# Substitutions in a nanobody against a clostridial PHP domain protein

The target is a PHP domain-containing protein from Clostridium sp., possibly a single domain of it. The site combines hydrophobic strand residues with neighbouring loops rich in charged side chains.

Target sequence: MLMKGDFHMHSTCSDGNLSPTELVRYAKKRKVDIISLTDHNNCDGLDEAINEGKRSDIVVIPGVELSTKYKENRVHILGYFKDDSY

Starting nanobody (VHH, 121 residues): QVQLVESGGGLVQAGGSLRLSCAASGYTDSILIMGWFRQAPGKEREGVAAMVEYNDRRLYADSVKGRFTISRDKGKNTVYLQMDSLKPEDTATYYCAAAVEYSDYDIFTHWGQGTQVTVSS

Modelled complex:
Amino acid sequence: MLMKGDFHMHSTCSDGNLSPTELVRYAKKRKVDIISLTDHNNCDGLDEAINEGKRSDIVVIPGVELSTKYKENRVHILGYFKDDSY
Amino acid sequence: QVQLVESGGGLVQAGGSLRLSCAASGYTDSILIMGWFRQAPGKEREGVAAMVEYNDRRLYADSVKGRFTISRDKGKNTVYLQMDSLKPEDTATYYCAAAVEYSDYDIFTHWGQGTQVTVSS
């Protein structure tokens, strides 16, 4: 077991090219064990990704990438949920 | 910063058991996954088991399934690796590791010093 991961991924629920399901299946092909879907400013893909993770034996940690401003500068913040209350 | 300290290693005969412990300290709220890796001399380090914080999902290498069990204290600061039916092939230095936040392939960024497990014939 490689215990490899990717904690910064975008799906078609924001600006990515793959659906949440396709992202999980692609992680399986890459032999990645653990991922987090971190779409911009929404959690719309999380249930789909987590459910596909169960089927594909890939751990999906629910996440989000928040886009905000601080003093006129664009700032991106990655958040990860510690339970299923997203 | 997160610090990890392993204990519980030792010498044991094949078929025996050991229990490893890993205590985490520091900014432990940042931990997303705690896991165990091992490295034998002349070999690459390999993942053994992992515990996912948000849902307590457990991952195991195929070579240890059914023999090793990862668990944790409900206080979330200590994980354990119960190793049963040990084989000489399990001889290695065992490392506790934590993944906190990451965006690329090598998600485990915090490591303990390692504890030696030696399984004799």

Numbering is sequential along each chain, not by an antibody scheme. Every structure here is a model, and every binding outcome a prediction drawn from it. Each mutant is built from and compared with the best design so far, and its substitutions carry forward only if it ranks better. Target residues are labelled as such; all others are the binder's.

## Ile33→Val, Arg57→Gln

This mutant ranks better, and both substitutions carry forward. In CDR1, the shorter Val33 keeps target Ile34 but loses Ile61. In CDR2, Gln57 still rests on target Val59, without arginine's salt bridge to target Asp57 or its hydrogen bond to the target Ile58 backbone. Lost contacts do not explain the gain, but the salt bridge appears dispensable.

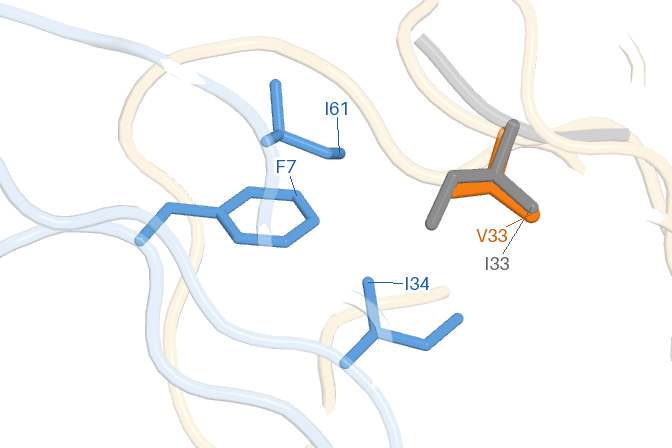
Ile33→Val beside target Phe7, Ile34 and Ile61, with the old side chain gray, the new one orange and the target blue. These views use one predicted model apiece and draw its polar contacts as dashes; the text goes by what most predictions agree on, which may be fewer bonds.

## Val52→Ser, Val100→Thr, Ile107→Pro

The result is expected to be a stronger binder and becomes the best design so far. Ser52 in CDR2 keeps target Val59 but releases Ile61, which binder Leu32 and Val33 now reach. In CDR3, Thr100 only grazes target Phe7, as valine did, while Pro107 holds target Lys4, Gly5 and Phe7 but loses Ile34. Closer CDR1 packing or a proline-stiffened loop may contribute.

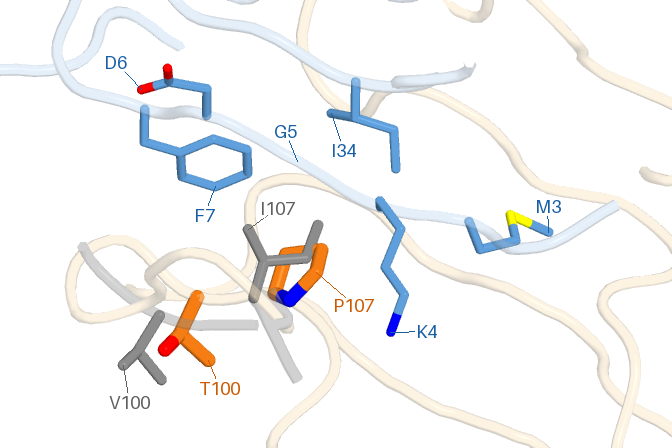
Ile107→Pro and Val100→Thr near target Lys4, Gly5, Phe7 and Ile34.

## Ile31→Glu, Leu32→Ile, Val33→Leu, Ser52→Asp

Together these rank far worse. Glu31 lacks the earlier backbone hydrogen bond to target Lys82, Ile32 loses target Phe7, Ile61 and Tyr80, and Leu33 loses target Ile61. Asp52 makes no lasting contact. CDR1's fit to this hydrophobic patch seems to depend on shape, since even leucine's isomer misses it here.

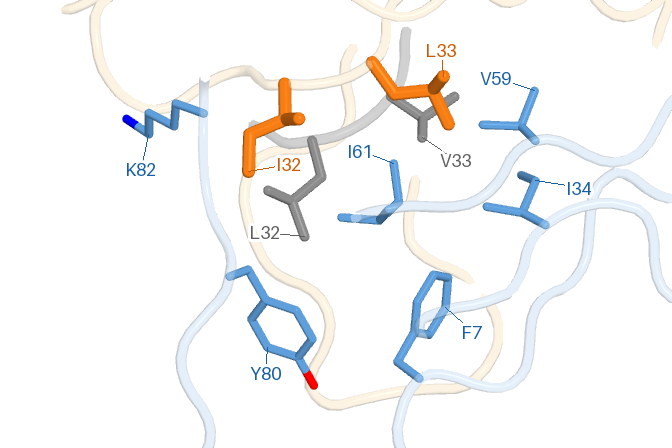
Leu32→Ile and Val33→Leu by target Phe7, Ile34, Ile61 and Tyr80.

## Val33→Ile, Tyr54→Gln, Tyr105→Leu, Pro107→Arg

A much weaker binder is expected. In CDR2, Tyr54 lay against target Ile50, Pro62, Lys82, Asp83, Asp84 and Tyr86; glutamine bonds to the Asp83 backbone but loses Ile50, Asp84 and Tyr86. Ile33 trades target Ile61 for Val59. CDR3 loosens too, as Leu105 forfeits a backbone hydrogen bond with target Gly5 and Arg107 merely brushes that glycine.

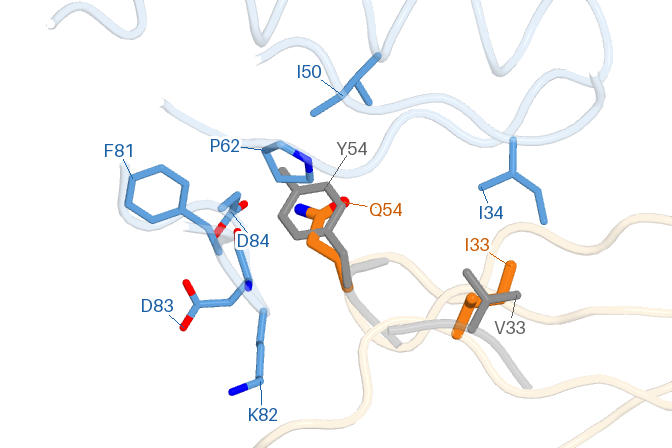
Tyr54→Gln and Val33→Ile with target Ile34, Ile50, Pro62 and Lys82.

## Leu32→Trp, Tyr54→Glu

The pair ranks far worse. Glu54 forms a salt bridge with target Lys82 but abandons the ring's other partners, probably a poor exchange. Trp32 gains target Ile34 and loses Tyr80 and Lys82, and its bulk may be why binder Val33 leaves target Ile34 and Ile61.

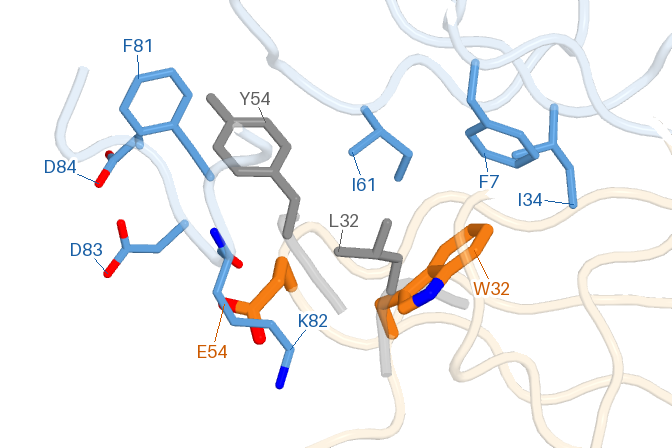
Tyr54→Glu and Leu32→Trp near target Phe7, Ile34, Ile61 and Lys82.

## Asp29→Asn, Val33→Thr, Tyr54→Trp, Pro107→Asp

This mutant ranks much worse. The model cannot place it reliably, so its contacts are unknown. Asp29 in CDR1 had a backbone hydrogen bond to target Lys82, and Val33 and Pro107 met hydrophobic surfaces that polar replacements may suit poorly.

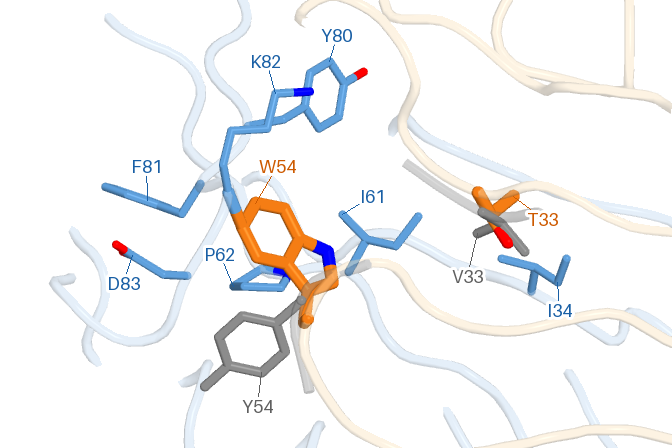
Tyr54→Trp and Val33→Thr with target Ile34, Ile61, Pro62 and Lys82.

## Thr28→Glu, Ser103→Leu, Pro107→Leu

Predicted binding is far weaker. Both CDR3 leucines keep their predecessors' partners, including target Phe7. In CDR1, Glu28 loses a marginal contact with target Lys82, and binder Ile31 loses its backbone hydrogen bond there. These small changes only partly explain the drop.

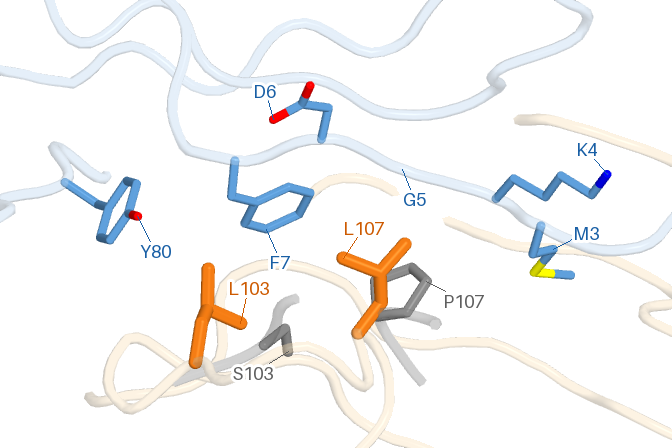
Pro107→Leu and Ser103→Leu beside target Lys4, Gly5 and Phe7.

## Ile31→Tyr, Leu32→Lys, Tyr54→Trp, Ala99→Tyr

The combination ranks far worse. Tyr31 loses the backbone hydrogen bond to target Lys82, and charged Lys32 scarcely engages the hydrophobic patch that leucine covered. Trp54 packs broadly but misses target Tyr86, while Tyr99 in CDR3 meets target Phe7 as alanine did. The detached CDR1 is a plausible cause.

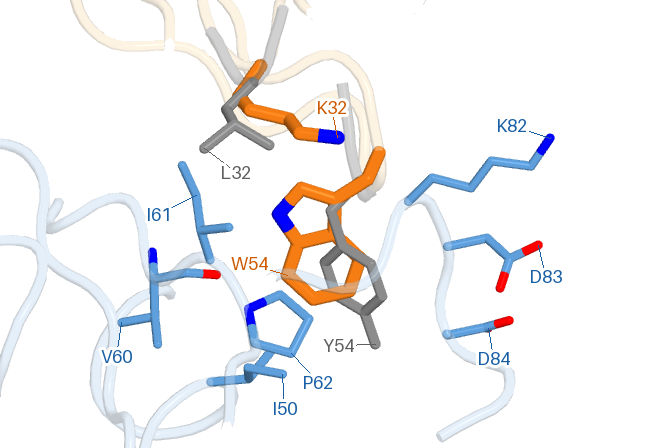
Tyr54→Trp and Leu32→Lys near target Ile50, Ile61, Pro62 and Lys82.

## Tyr54→Ile, Leu59→Trp

These are expected to give a much weaker binder. Ile54 gains target Ile61 but falls short of Ile50, Asp84 and Tyr86, suggesting that hydrophobicity cannot replace a ring's reach. Trp59 in CDR2 hydrogen-bonds to target Asp33 and meets Met3, but gives up target Met1, Asp57 and Val59.

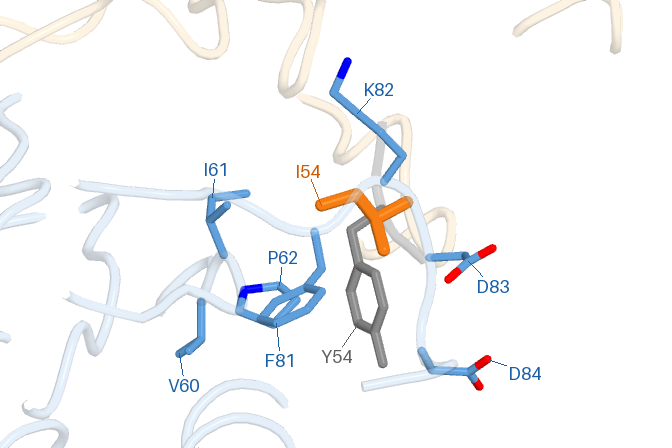
Tyr54→Ile beside target Ile61, Pro62, Lys82 and Asp83.

## Ser52→Gly, Asp104→Thr, Asp106→Trp

The mutant ranks far worse. Without a side chain, Gly52 hardly reaches target Val59. In CDR3, Thr104 stays as peripheral as aspartate, and Trp106 replaces a salt bridge to target Lys4 with packing on Leu2 and Lys4. Either loss could matter, despite new hydrogen bonds elsewhere.

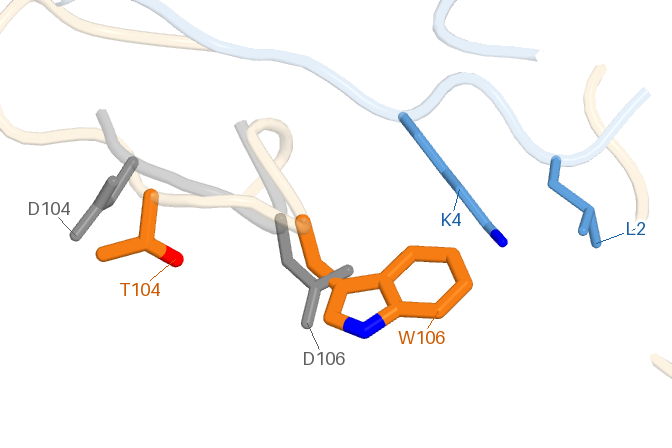
Asp106→Trp and Asp104→Thr with target Leu2 and Lys4.

## Tyr54→Phe, Glu101→Pro, Asp104→His, Tyr105→Lys

This set ranks better and becomes the best design so far. Phe54 keeps most of tyrosine's packing without its hydrogen bonds to target Asp84 and Tyr86, so the ring seems to matter more than the hydroxyl. In CDR3, Pro101 retains target Tyr80, and Lys105 gives up the backbone hydrogen bond with target Gly5. His104, replacing a nearly idle aspartate, pairs its backbone with that of target Phe7 and packs against Phe7, His8 and Leu78. That new anchor may drive the gain, though it is never tested alone.

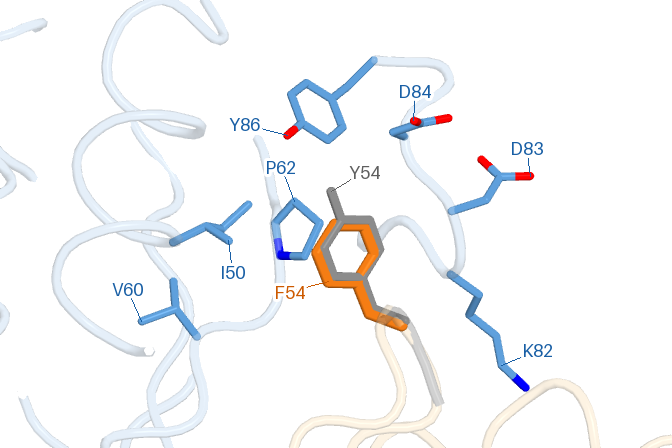
Tyr54→Phe among target Ile50, Pro62, Lys82, Asp84 and Tyr86.

## Thr28→Pro, Phe54→Val, Leu59→Met, Phe108→Val

A far weaker binder is predicted. Pro28 remains marginal, but Val54 loses target Ile50 and Tyr86, Met59 loses target Met1 and Asp57, and Val108 in CDR3 loses target Ile34. Shrinking both rings probably leaves hydrophobic surface uncovered.

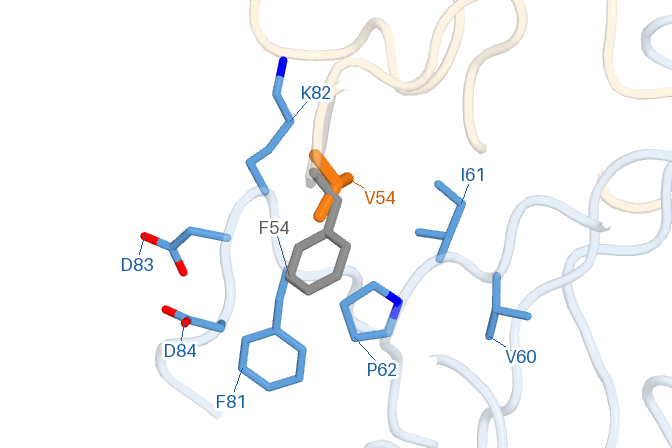
Phe54→Val near target Pro62, Lys82 and Asp83.

## Ala50→Tyr, Phe54→Val, Pro107→Val

This mutant ranks much worse. Tyr50 in CDR2 extends from target Met3 to Asp33 and Ile34, and Val107 also reaches target Ile34. These additions apparently cannot compensate as Val54 again misses target Ile50 and Tyr86 and binder Val33 leaves target Ile61.

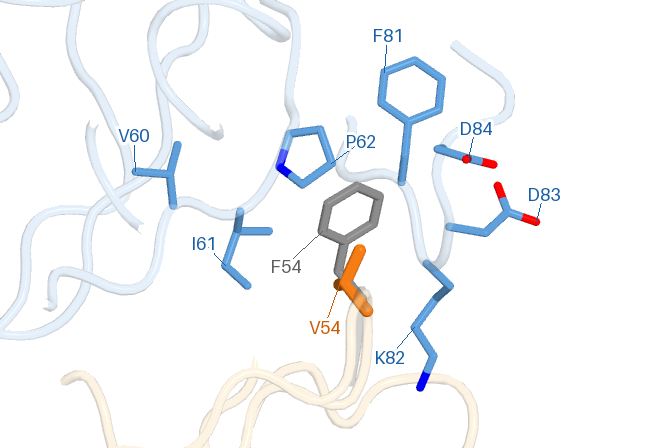
Phe54→Val beside target Ile61, Pro62 and Lys82.

## Ser52→Thr, Ser103→Thr

The two added methyl groups rank far worse. Thr52 only skims target Val59, and Thr103 loses serine's faint contact with target Phe7. CDR1 also lets go: Leu32 and Val33 leave target Ile61, and Ile31 loses its hydrogen bond to target Lys82. Threonine at 52 may disturb that loop's seating.

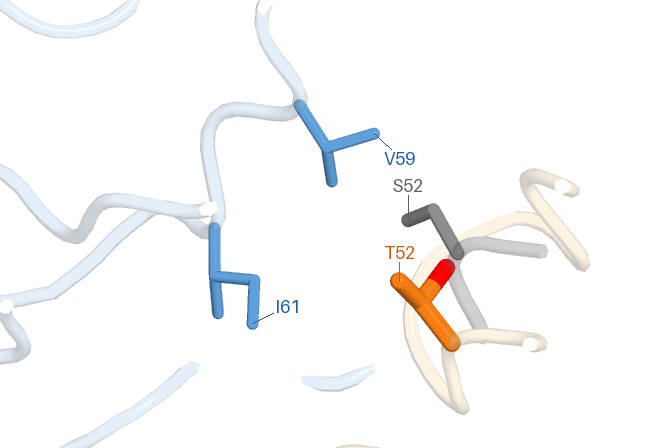
Ser52→Thr with target Val59 and Ile61.

## Ser52→Thr, Ser103→Gln, Pro107→Arg, Phe108→Trp

Expected binding is much weaker. Arg107 adds a salt bridge to target Asp6, Trp108 trades packing on target Met3 and Ile34 for a hydrogen bond to the Met3 backbone, and Gln103 finds no steady partner. Thr52 moves onto target Ile61, and the same CDR1 contacts disappear, adding to the suspicion about threonine here.

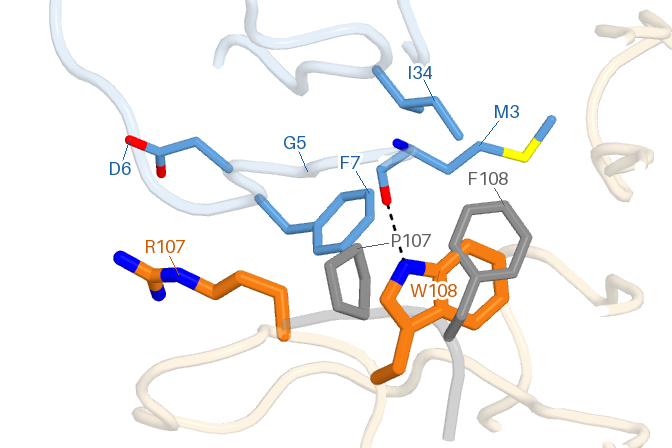
Pro107→Arg and Phe108→Trp near target Met3, Asp6, Phe7 and Ile34.

## Leu32→Tyr, Phe54→Glu, Leu59→Gln

The mutant ranks far worse, with no trustworthy modelled arrangement to read contacts from. Each substitution adds polarity where a hydrophobic side chain had packed broadly, which may explain the result.

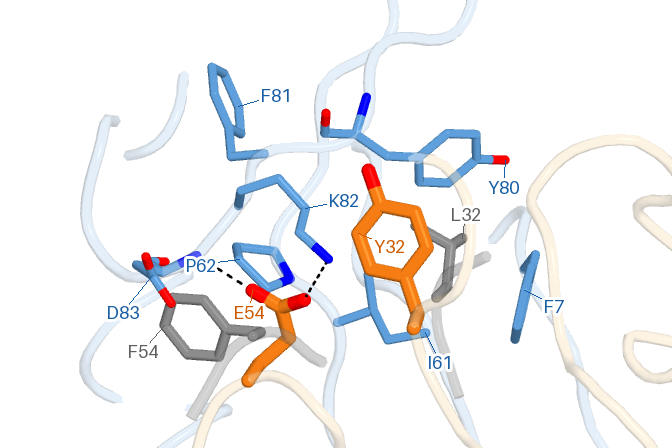
Phe54→Glu and Leu32→Tyr by target Phe7, Ile61, Pro62 and Tyr80.

## Ile31→Trp, Gln57→Val, His104→Tyr

These substitutions rank much worse. Trp31 preserves the backbone hydrogen bond to target Lys82. Val57 still packs, but lacks the amide with which glutamine now bonds to the backbone of target Gly53 and Ile58. Tyr104 loses the backbone pairing with target Phe7 and only brushes His8 and Leu78. Both lost anchors may contribute.

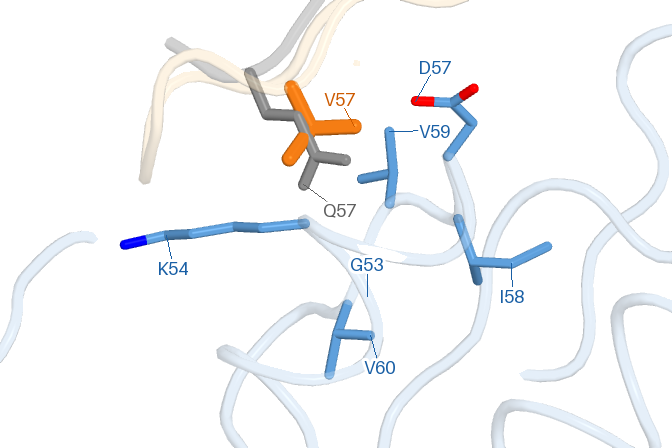
Gln57→Val beside target Gly53, Lys54, Ile58 and Val59.

## What this target wants from a binder

The best design overall is the mutant that introduces Phe54, Pro101, His104 and Lys105, retaining Val33, Ser52, Gln57, Thr100 and Pro107. It ranks far better than the start, and its modelled interface is confident.

Final sequence: QVQLVESGGGLVQAGGSLRLSCAASGYTDSILVMGWFRQAPGKEREGVAAMSEFNDQRLYADSVKGRFTISRDKGKNTVYLQMDSLKPEDTATYYCAAATPYSHKDPFTHWGQGTQVTVSS

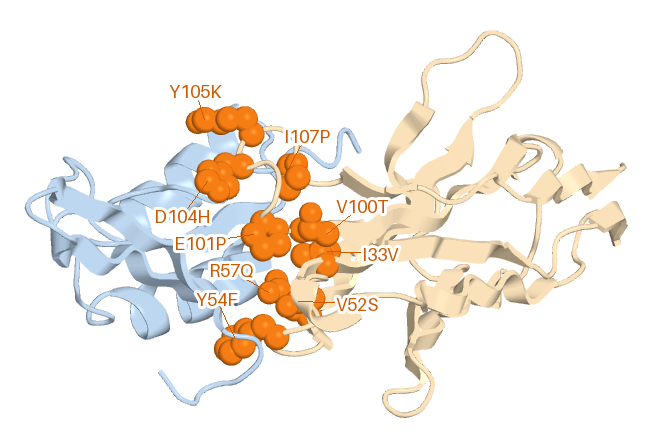
The whole final complex, with the target pale blue, the binder pale orange and side chains that differ from the start as orange spheres.

Because substitutions always come in groups, preferences at single positions are inferences. In CDR1, the predictions favor Leu32 and Val33 against target Phe7, Ile34, Ile61 and Tyr80, with the backbone at 29 and 31 bonded to target Lys82.

In CDR2 they favor phenylalanine or tyrosine at 54, spanning target Ile50, Pro62 and Tyr86. Beside target Val59, they prefer a small serine at 52, a glutamine at 57 that can bond to target backbone, and leucine at 59. In CDR3 they favor His104 and Pro107 along target Phe7, and an aromatic Phe108 over target Met3 and Ile34.

The predictions argue against removing the ring at 54, putting bulk or charge at 32, and using threonine, aspartate or glycine at 52. New salt bridges do not rescue mutants that give up hydrophobic packing.